Researcher: An arginine stands out on a helix of this target, a nuclear transport factor 2 family protein from Pseudomonadota. What does a 79-residue minibinder find around it?

The target sequence is: MQTIKRNILFLLGLVFVSQLSFADELKQQVWDTELAFAKSMQQRDLAAFSQFIDEEAIFFNGEDTLTGKTQIVAYWQRFFKGEVAPFSWQPQLVVVLDSGNLAHSSGPVMAPNGKAFMQFNSVWRRNPDGHWRIVFDKGAPLPPATDS

The starting binder is: SVDFAELLEGLMNHAEKLPPKVMVKGLEKAIDYLKEKLAEAKAAGENSEAAITYKGDLKFAIDIYKVWKDQLKEEAAAQ

In silico complex, binder last:
Amino acid sequence: MQTIKRNILFLLGLVFVSQLSFADELKQQVWDTELAFAKSMQQRDLAAFSQFIDEEAIFFNGEDTLTGKTQIVAYWQRFFKGEVAPFSWQPQLVVVLDSGNLAHSSGPVMAPNGKAFMQFNSVWRRNPDGHWRIVFDKGAPLPPATDS
Amino acid sequence: SVDFAELLEGLMNHAEKLPPKVMVKGLEKAIDYLKEKLAEAKAAGENSEAAITYKGDLKFAIDIYKVWKDQLKEEAAAQ
């Protein structure tokens, strides 16, 4: 009886540690995916950029939408002209749903001088093959500065 | 004609060197240009590829303009 209770507690401990490690891994995967997505823009690599976009993704373009990967790439290719990207972004916050299949990332969008002028918000979906692809993207104004 | 992405690239790549007043003026001219192009594109079709493009460009330009206009206000207040 006591040996069985000890083994059950040990197994529960292993499951608990595994759950924490997996959750941290997924958050890091999404963070790294967002970084790689942003890096494709800086590297002027439209093909790499395109690979992050889910086939059914929806990007907000002002009050309108770009619906589907083809329309998104057709619009965004304009920002890959020239040798220098007109803007950059990096993740500041990543959260992953408990299911591990959807995540939200957000952070600043910056001019080449490093000045933030917008916020991005992305939703990533984990595919059965383990890859994350963006399914929603929406810009927003910067949040108000905090006065403390 | 000049593409908004090229105009944006020019403005944003020089943003460090340009006073906020010059950035605001440049963005105002870009916005006026985009409004004109949008009106022309809408005459060819409300949901044409050109109209969708100029609507998005116009919204993006207005959002950037608001940020730089607020910076101009802050600099004026600091002087």

Modeller: That is the target's Arg78, near Tyr75. The site also offers acidic Asp64 and a largely nonpolar stretch including Pro86, Phe87, Ala111, Pro112 and Phe117. The binder meets these mainly with its first and third helices. Every structure and outcome here is a computed prediction, untested by experiment. Mutations are always in the binder, and each variant is compared with its parent, the best design so far.

Researcher: What does T53S do?

Modeller: Predicted affinity is higher. Thr53, in helix 3, only grazes the target's Tyr75 and Arg78, whereas serine rests against Tyr75. Losing a methyl group may let the helix settle closer. The whole binder also shifts, gaining contact with the target's Lys81 and Gly82 while its Met12 leaves Ala111 and Phe117, so the benefit may not be purely local. This becomes the parent.

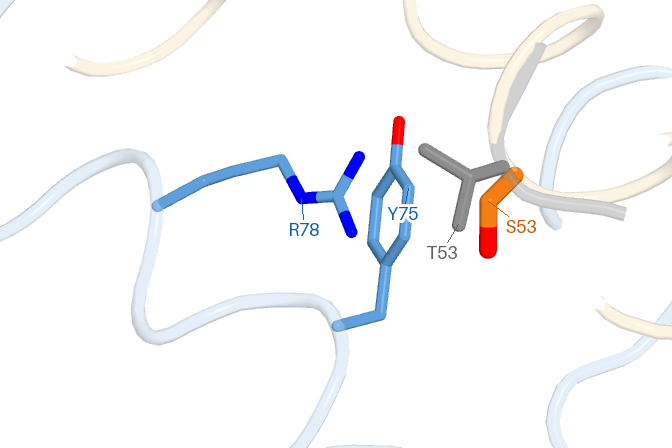
T53S beside the target's Tyr75 and Arg78, with the old side chain gray, the new one orange and target residues blue. Only one of the repeated predictions is pictured each time, with dashes for its possible hydrogen bonds; the discussion ignores those that don't recur across predictions.

Researcher: And W68Y?

Modeller: It is expected to help a great deal. Both rings lie against the target's Asn113 from helix 3, and some contacts near the binder's N-terminus disappear, so the contacts don't explain the gain. A smaller ring with a hydroxyl may suit this polar loop better. Tyr68 joins Ser53 in the parent.

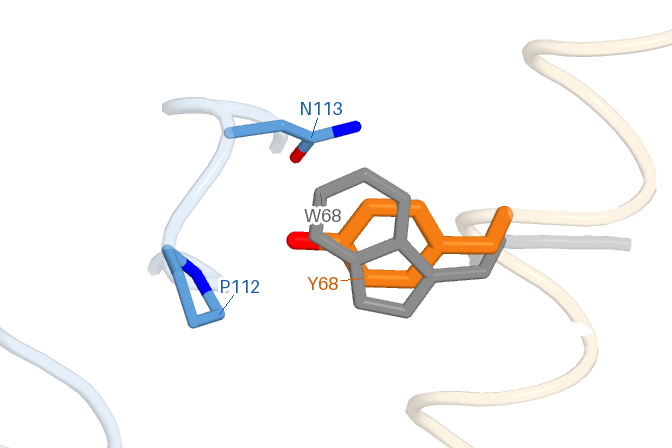
W68Y with the target's Pro112 and Asn113.

Researcher: How does V67L fare?

Modeller: Predicted affinity is much lower. Val67, in helix 3, nestles among the target's Ala111, Lys115 and Phe117. With leucine, the binder cannot be placed reliably. Perhaps the longer side chain overfills a snug space. Valine stays.

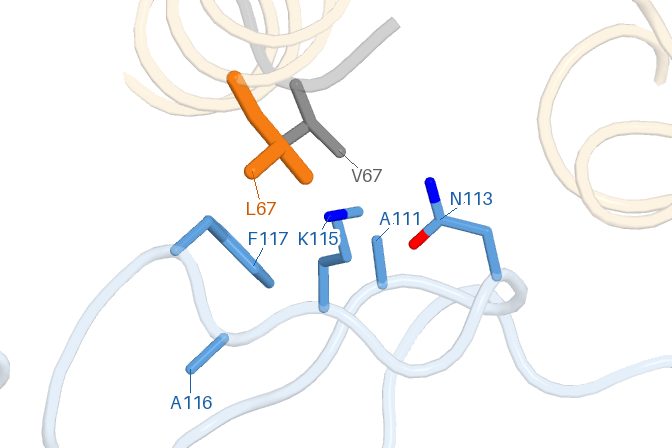
V67L with the target's Ala111, Asn113, Lys115, Ala116 and Phe117.

Researcher: What about N13I/K55E?

Modeller: The pair is expected to hurt badly. In helix 1, Asn13 brushes the target loop from Lys81 to Val84, while isoleucine skims only Val84. In helix 3, Lys55 loses its salt bridge to the target's Asp64, and the glutamate puts negative charge near both Glu63 and Asp64. Repulsion is plausible, but this variant cannot separate the two mutations. Neither is kept.

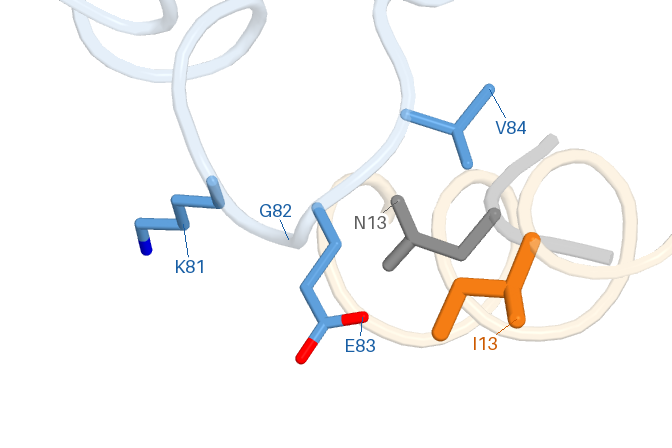
N13I beside the target loop from Lys81 to Val84.

Researcher: What happens with F4M?

Modeller: Predicted affinity is about the same. Phe4, in the N-terminal loop, has no lasting contact with the target in this parent, and methionine only brushes Arg78. Apparently either hydrophobic residue will do at this edge. The parent keeps phenylalanine.

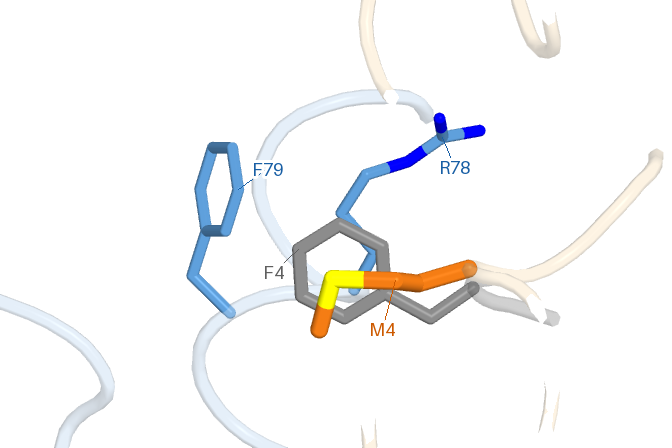
F4M near the target's Arg78 and Phe79.

Researcher: And D3N/F60M?

Modeller: Predicted affinity falls sharply. Neither Asp3 nor Asn3, in the same loop, holds on to the target. Phe60, in helix 3, sits against the target's Pro86 and Phe87. Methionine keeps Phe87 and reaches Phe79 and Phe117, but gives up Pro86, and the binder's Ile64 loses Ala111 and Phe117. A flexible chain may replace a flat ring poorly, though Asn3 could contribute. Both are dropped.

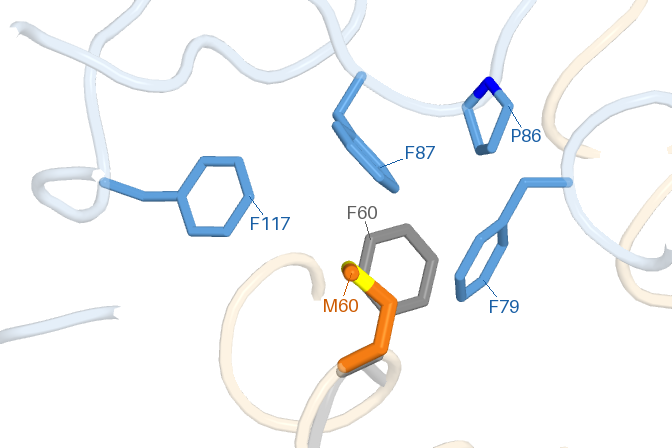
F60M among the target's Phe79, Pro86, Phe87 and Phe117.

Researcher: What comes of D57Y/D63V?

Modeller: Together they are expected to hurt greatly. Both sit in helix 3, where Asp57 hydrogen-bonds to the target's Tyr75 and forms a salt bridge with Arg78, and Asp63 leans on Phe117. The variant has no dependable binding arrangement. Tyrosine cannot supply the charge that pairs with arginine, but either mutation could be responsible. The parent is unchanged.

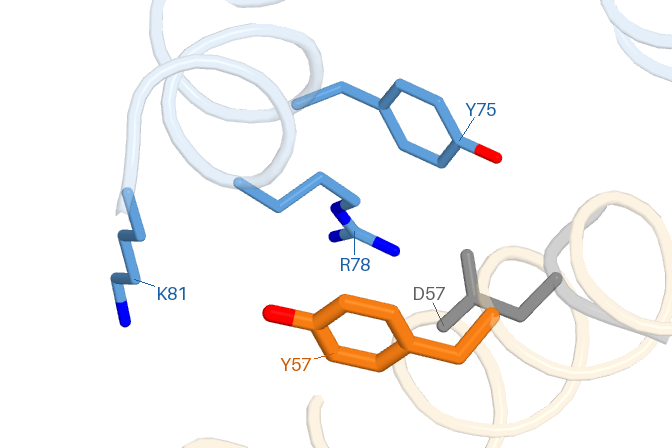
D57Y with the target's Tyr75, Arg78 and Lys81.

Researcher: What about D57L?

Modeller: Predicted affinity is far lower, and again the binder's placement is uncertain. Leucine branches much as aspartate does, but can offer neither a hydrogen bond to the target's Tyr75 nor a charge to Arg78. That suggests the carboxylate is an anchor, and Asp57 remains.

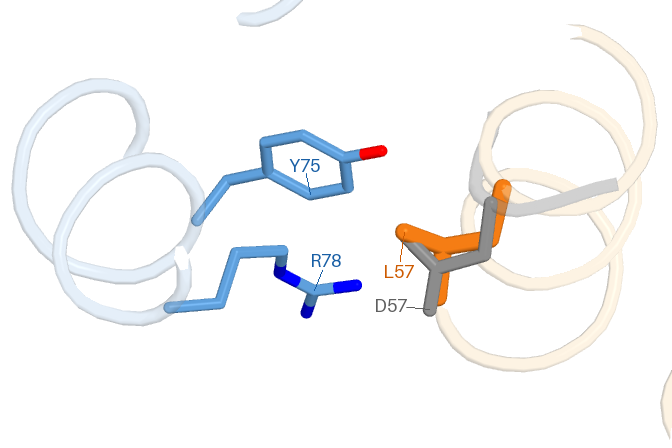
D57L laid onto the parent's pose, beside the target's Tyr75 and Arg78.

Researcher: How about A15M?

Modeller: It is expected to hurt considerably. Alanine and methionine both touch the target's Pro112 from helix 1, and the binder's Glu9 even gains contact with Gly82. The contacts leave the loss unexplained, although there may be little room for a long side chain. Alanine is retained.

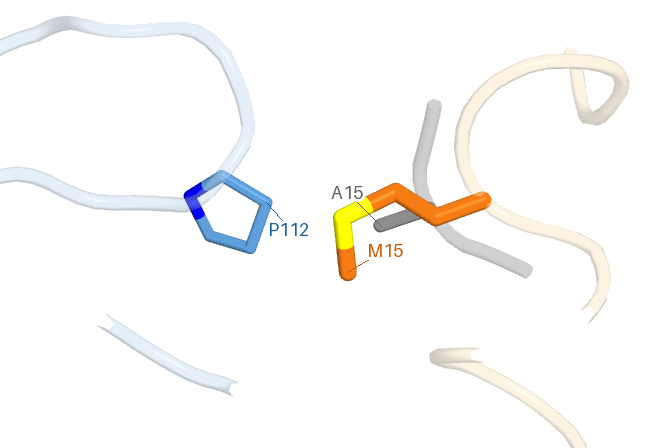
A15M next to the target's Pro112.

Researcher: And D57E?

Modeller: Predicted affinity is lower. Glutamate preserves the salt bridge to the target's Arg78 but loses the hydrogen bond to Tyr75. Its extra methylene probably moves the carboxylate away from the spot where it can serve both. Keeping the charge costs less than leucine does, but the parent stays with aspartate.

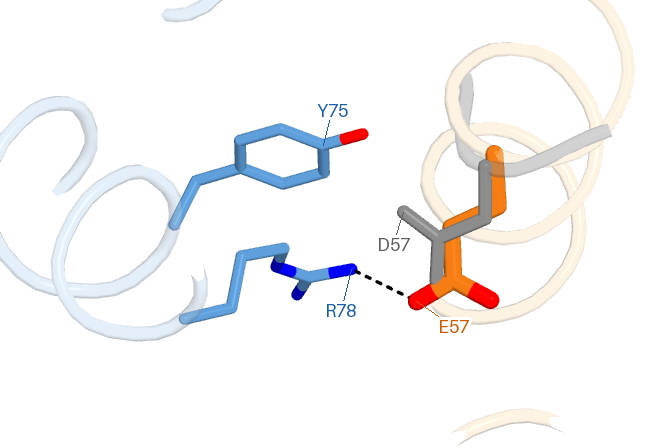
D57E with the target's Tyr75 and Arg78.

Researcher: What does F4V/F60M do?

Modeller: Predicted affinity drops steeply. Valine at position 4 stays clear of the target, much like the phenylalanine. Met60 touches the target's Phe79 and Phe87 but again misses Pro86, and the binder's Ile64 loses Ala111. The recurring pattern casts suspicion on Met60, although it never appears alone. Neither mutation is carried forward.

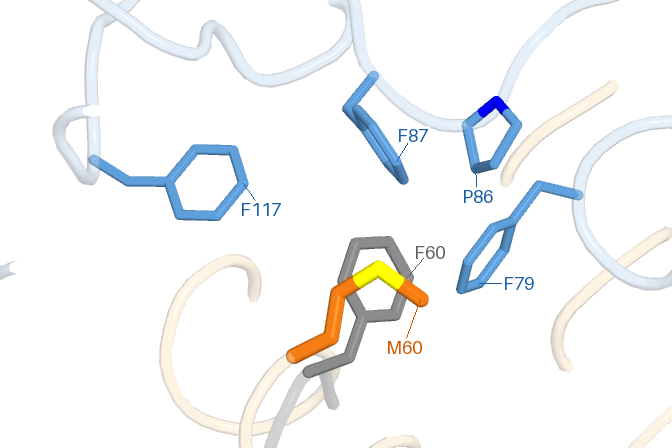
F60M with the target's Phe79, Pro86, Phe87 and Phe117.

Researcher: What about N13L?

Modeller: This is expected to hurt a lot. Where Asn13 skims the target loop from Lys81 to Val84, leucine grazes just Glu83 and Val84. New contacts from the binder's Ala5 and Leu8 don't make up for it. The loop may prefer a polar amide that can reach its backbone, which would also fit the isoleucine variant. Asn13 stays.

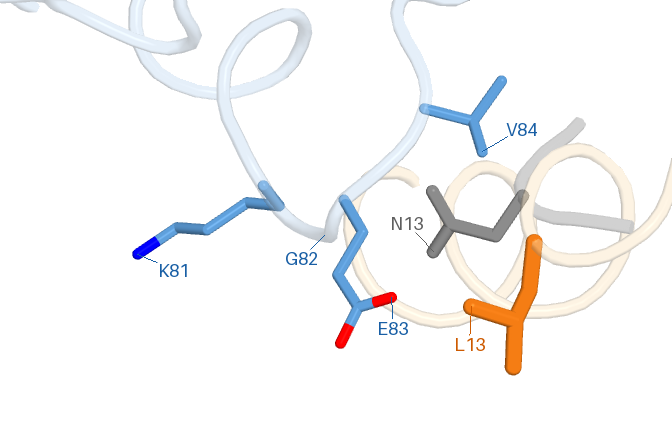
N13L beside the target's Lys81, Gly82, Glu83 and Val84.

Researcher: How does S53E fare?

Modeller: Predicted affinity goes down. In this parent, Ser53 touches the target's Tyr75 and hydrogen-bonds to Arg78. Glutamate keeps the Tyr75 contact and makes a salt bridge with Arg78, which looks attractive. But the binder's Asp57 already pairs with that arginine, so another acid may add more crowding and repulsion than benefit. Serine, the smallest of the three residues seen here, is kept.

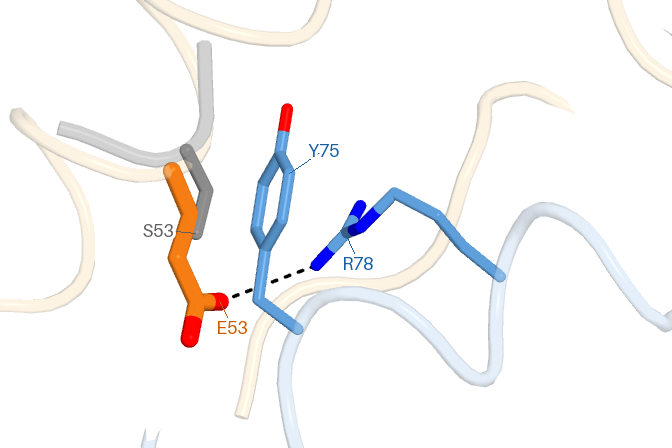
S53E with the target's Tyr75 and Arg78.

Researcher: And D3R/D57N?

Modeller: Predicted affinity is much lower. Position 3 stays unengaged with either residue. Asn57 hydrogen-bonds to the target's Arg78, but the salt bridge and the Tyr75 bond are gone, and the binder's Ile52 leaves Asp64. This agrees with a need for charge at position 57, though Arg3 may share the blame. Both are discarded.

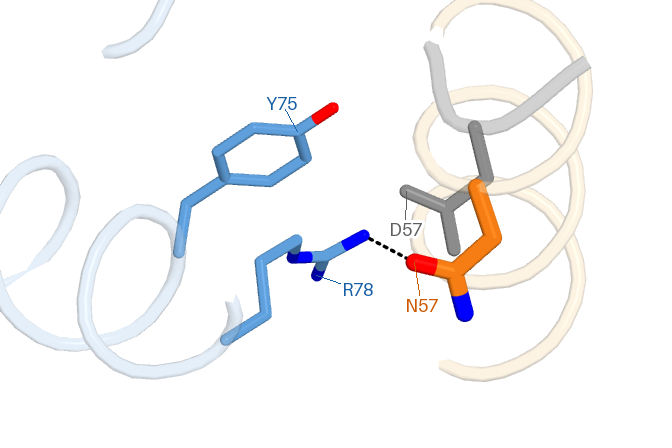
D57N with the target's Tyr75 and Arg78.

Researcher: What happens with V67P?

Modeller: It is expected to hurt. Proline keeps valine's contacts with the target's Ala111, Lys115 and Phe117, and a backbone hydrogen bond to Asn113 appears, along with new contacts elsewhere. None of that explains a loss. Proline may be compact enough to fit where leucine struggles, yet strain helix 3 because it lacks a backbone NH. Val67 remains.

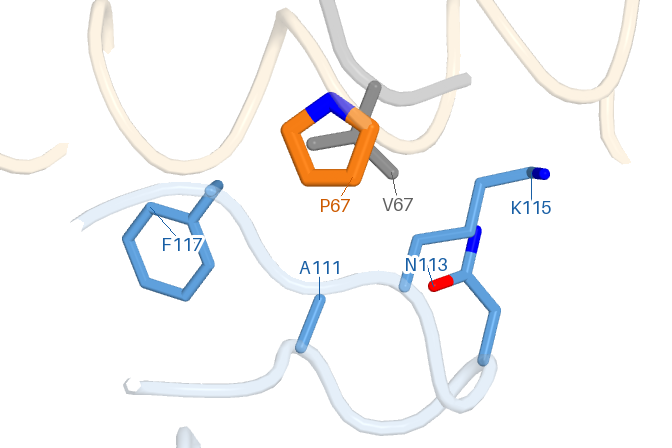
V67P among the target's Ala111, Asn113, Lys115 and Phe117.

Researcher: And F60W?

Modeller: Predicted affinity is far lower. Tryptophan retains the target's Pro86 and Phe87 and adds Phe79. Helix 1 gains contacts through Leu8, but its Ala15 comes away from Pro112. The larger ring may change how the binder sits, so touching more residues need not mean fitting better. Phenylalanine is kept.

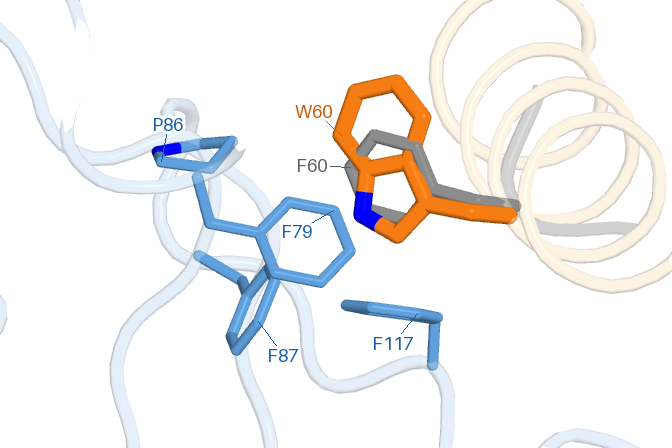
F60W among the target's Phe79, Pro86, Phe87 and Phe117.

Researcher: What about K55T/G56A?

Modeller: The combination is expected to hurt severely. Short, neutral threonine gives up the salt bridge to the target's Asp64. Next door in helix 3, Gly56 lightly touches the target's Asn61 and Tyr75, while alanine presses against Tyr75. Lost charge, a crowding methyl group or both could be the cause. The parent keeps Lys55 and Gly56.

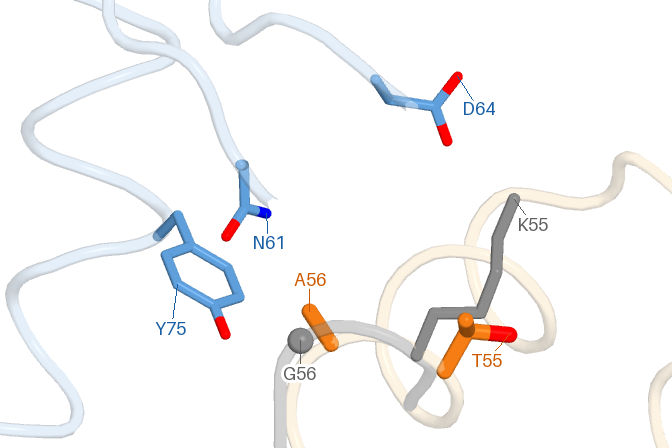
K55T/G56A with the target's Asn61, Asp64 and Tyr75.

Researcher: And K55R/D70E?

Modeller: Predicted affinity is higher. Arginine maintains the salt bridge to the target's Asp64, and the binder's Lys59 gains contact with Gly62. Position 70, further along helix 3, stays off the target with either acid. Arginine's broad guanidinium may pair better with the carboxylate, and glutamate generally favors helices more than aspartate, so neither can be given sole credit. Both enter the parent.

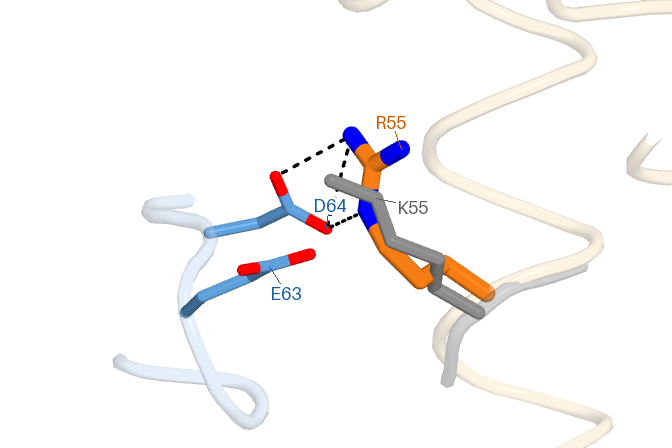
K55R near the target's Glu63 and Asp64.

Researcher: Which design is best overall?

Modeller: This last one, carrying T53S/K55R/W68Y/D70E. Its predicted affinity is much higher than the starting binder's, and its interface is modelled with confidence. In that model, the binder's Tyr68 hydrogen-bonds to the backbone of the target's Asn113, and its Asn13 to the backbone of Glu83 and Val84.

The final sequence is: SVDFAELLEGLMNHAEKLPPKVMVKGLEKAIDYLKEKLAEAKAAGENSEAAISYRGDLKFAIDIYKVYKEQLKEEAAAQ

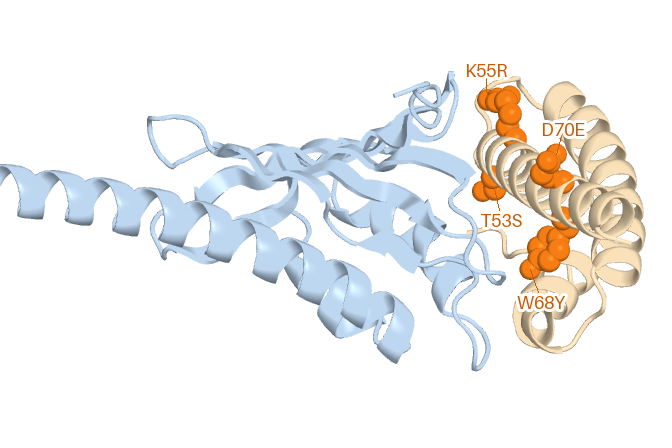
The final complex, with the target pale blue, the binder pale orange and side chains that differ from the start shown as orange spheres.

Researcher: So what does this target want from a binder?

Modeller: The predictions favor a helix 3 with precisely placed polar groups. Aspartate at position 57 serves the target's Tyr75 and Arg78 together, with a small serine nearby at 53. A positive residue at 55 meets the target's Asp64, though the evidence there comes from paired mutations.

On the nonpolar stretch, they favor a close fit: phenylalanine at 60 against the target's Pro86 and Phe87, valine at 67 among Ala111, Lys115 and Phe117, and alanine at 15 against Pro112. Along the target's loops, they prefer tyrosine at 68 and asparagine at 13.

They argue against extra bulk at 15, 60 or 67, proline at 67, an acid at 53, an aliphatic residue at 13, and lengthening or neutralizing Asp57. Added contacts alone are a poor guide here, since several variants gain them while losing predicted affinity.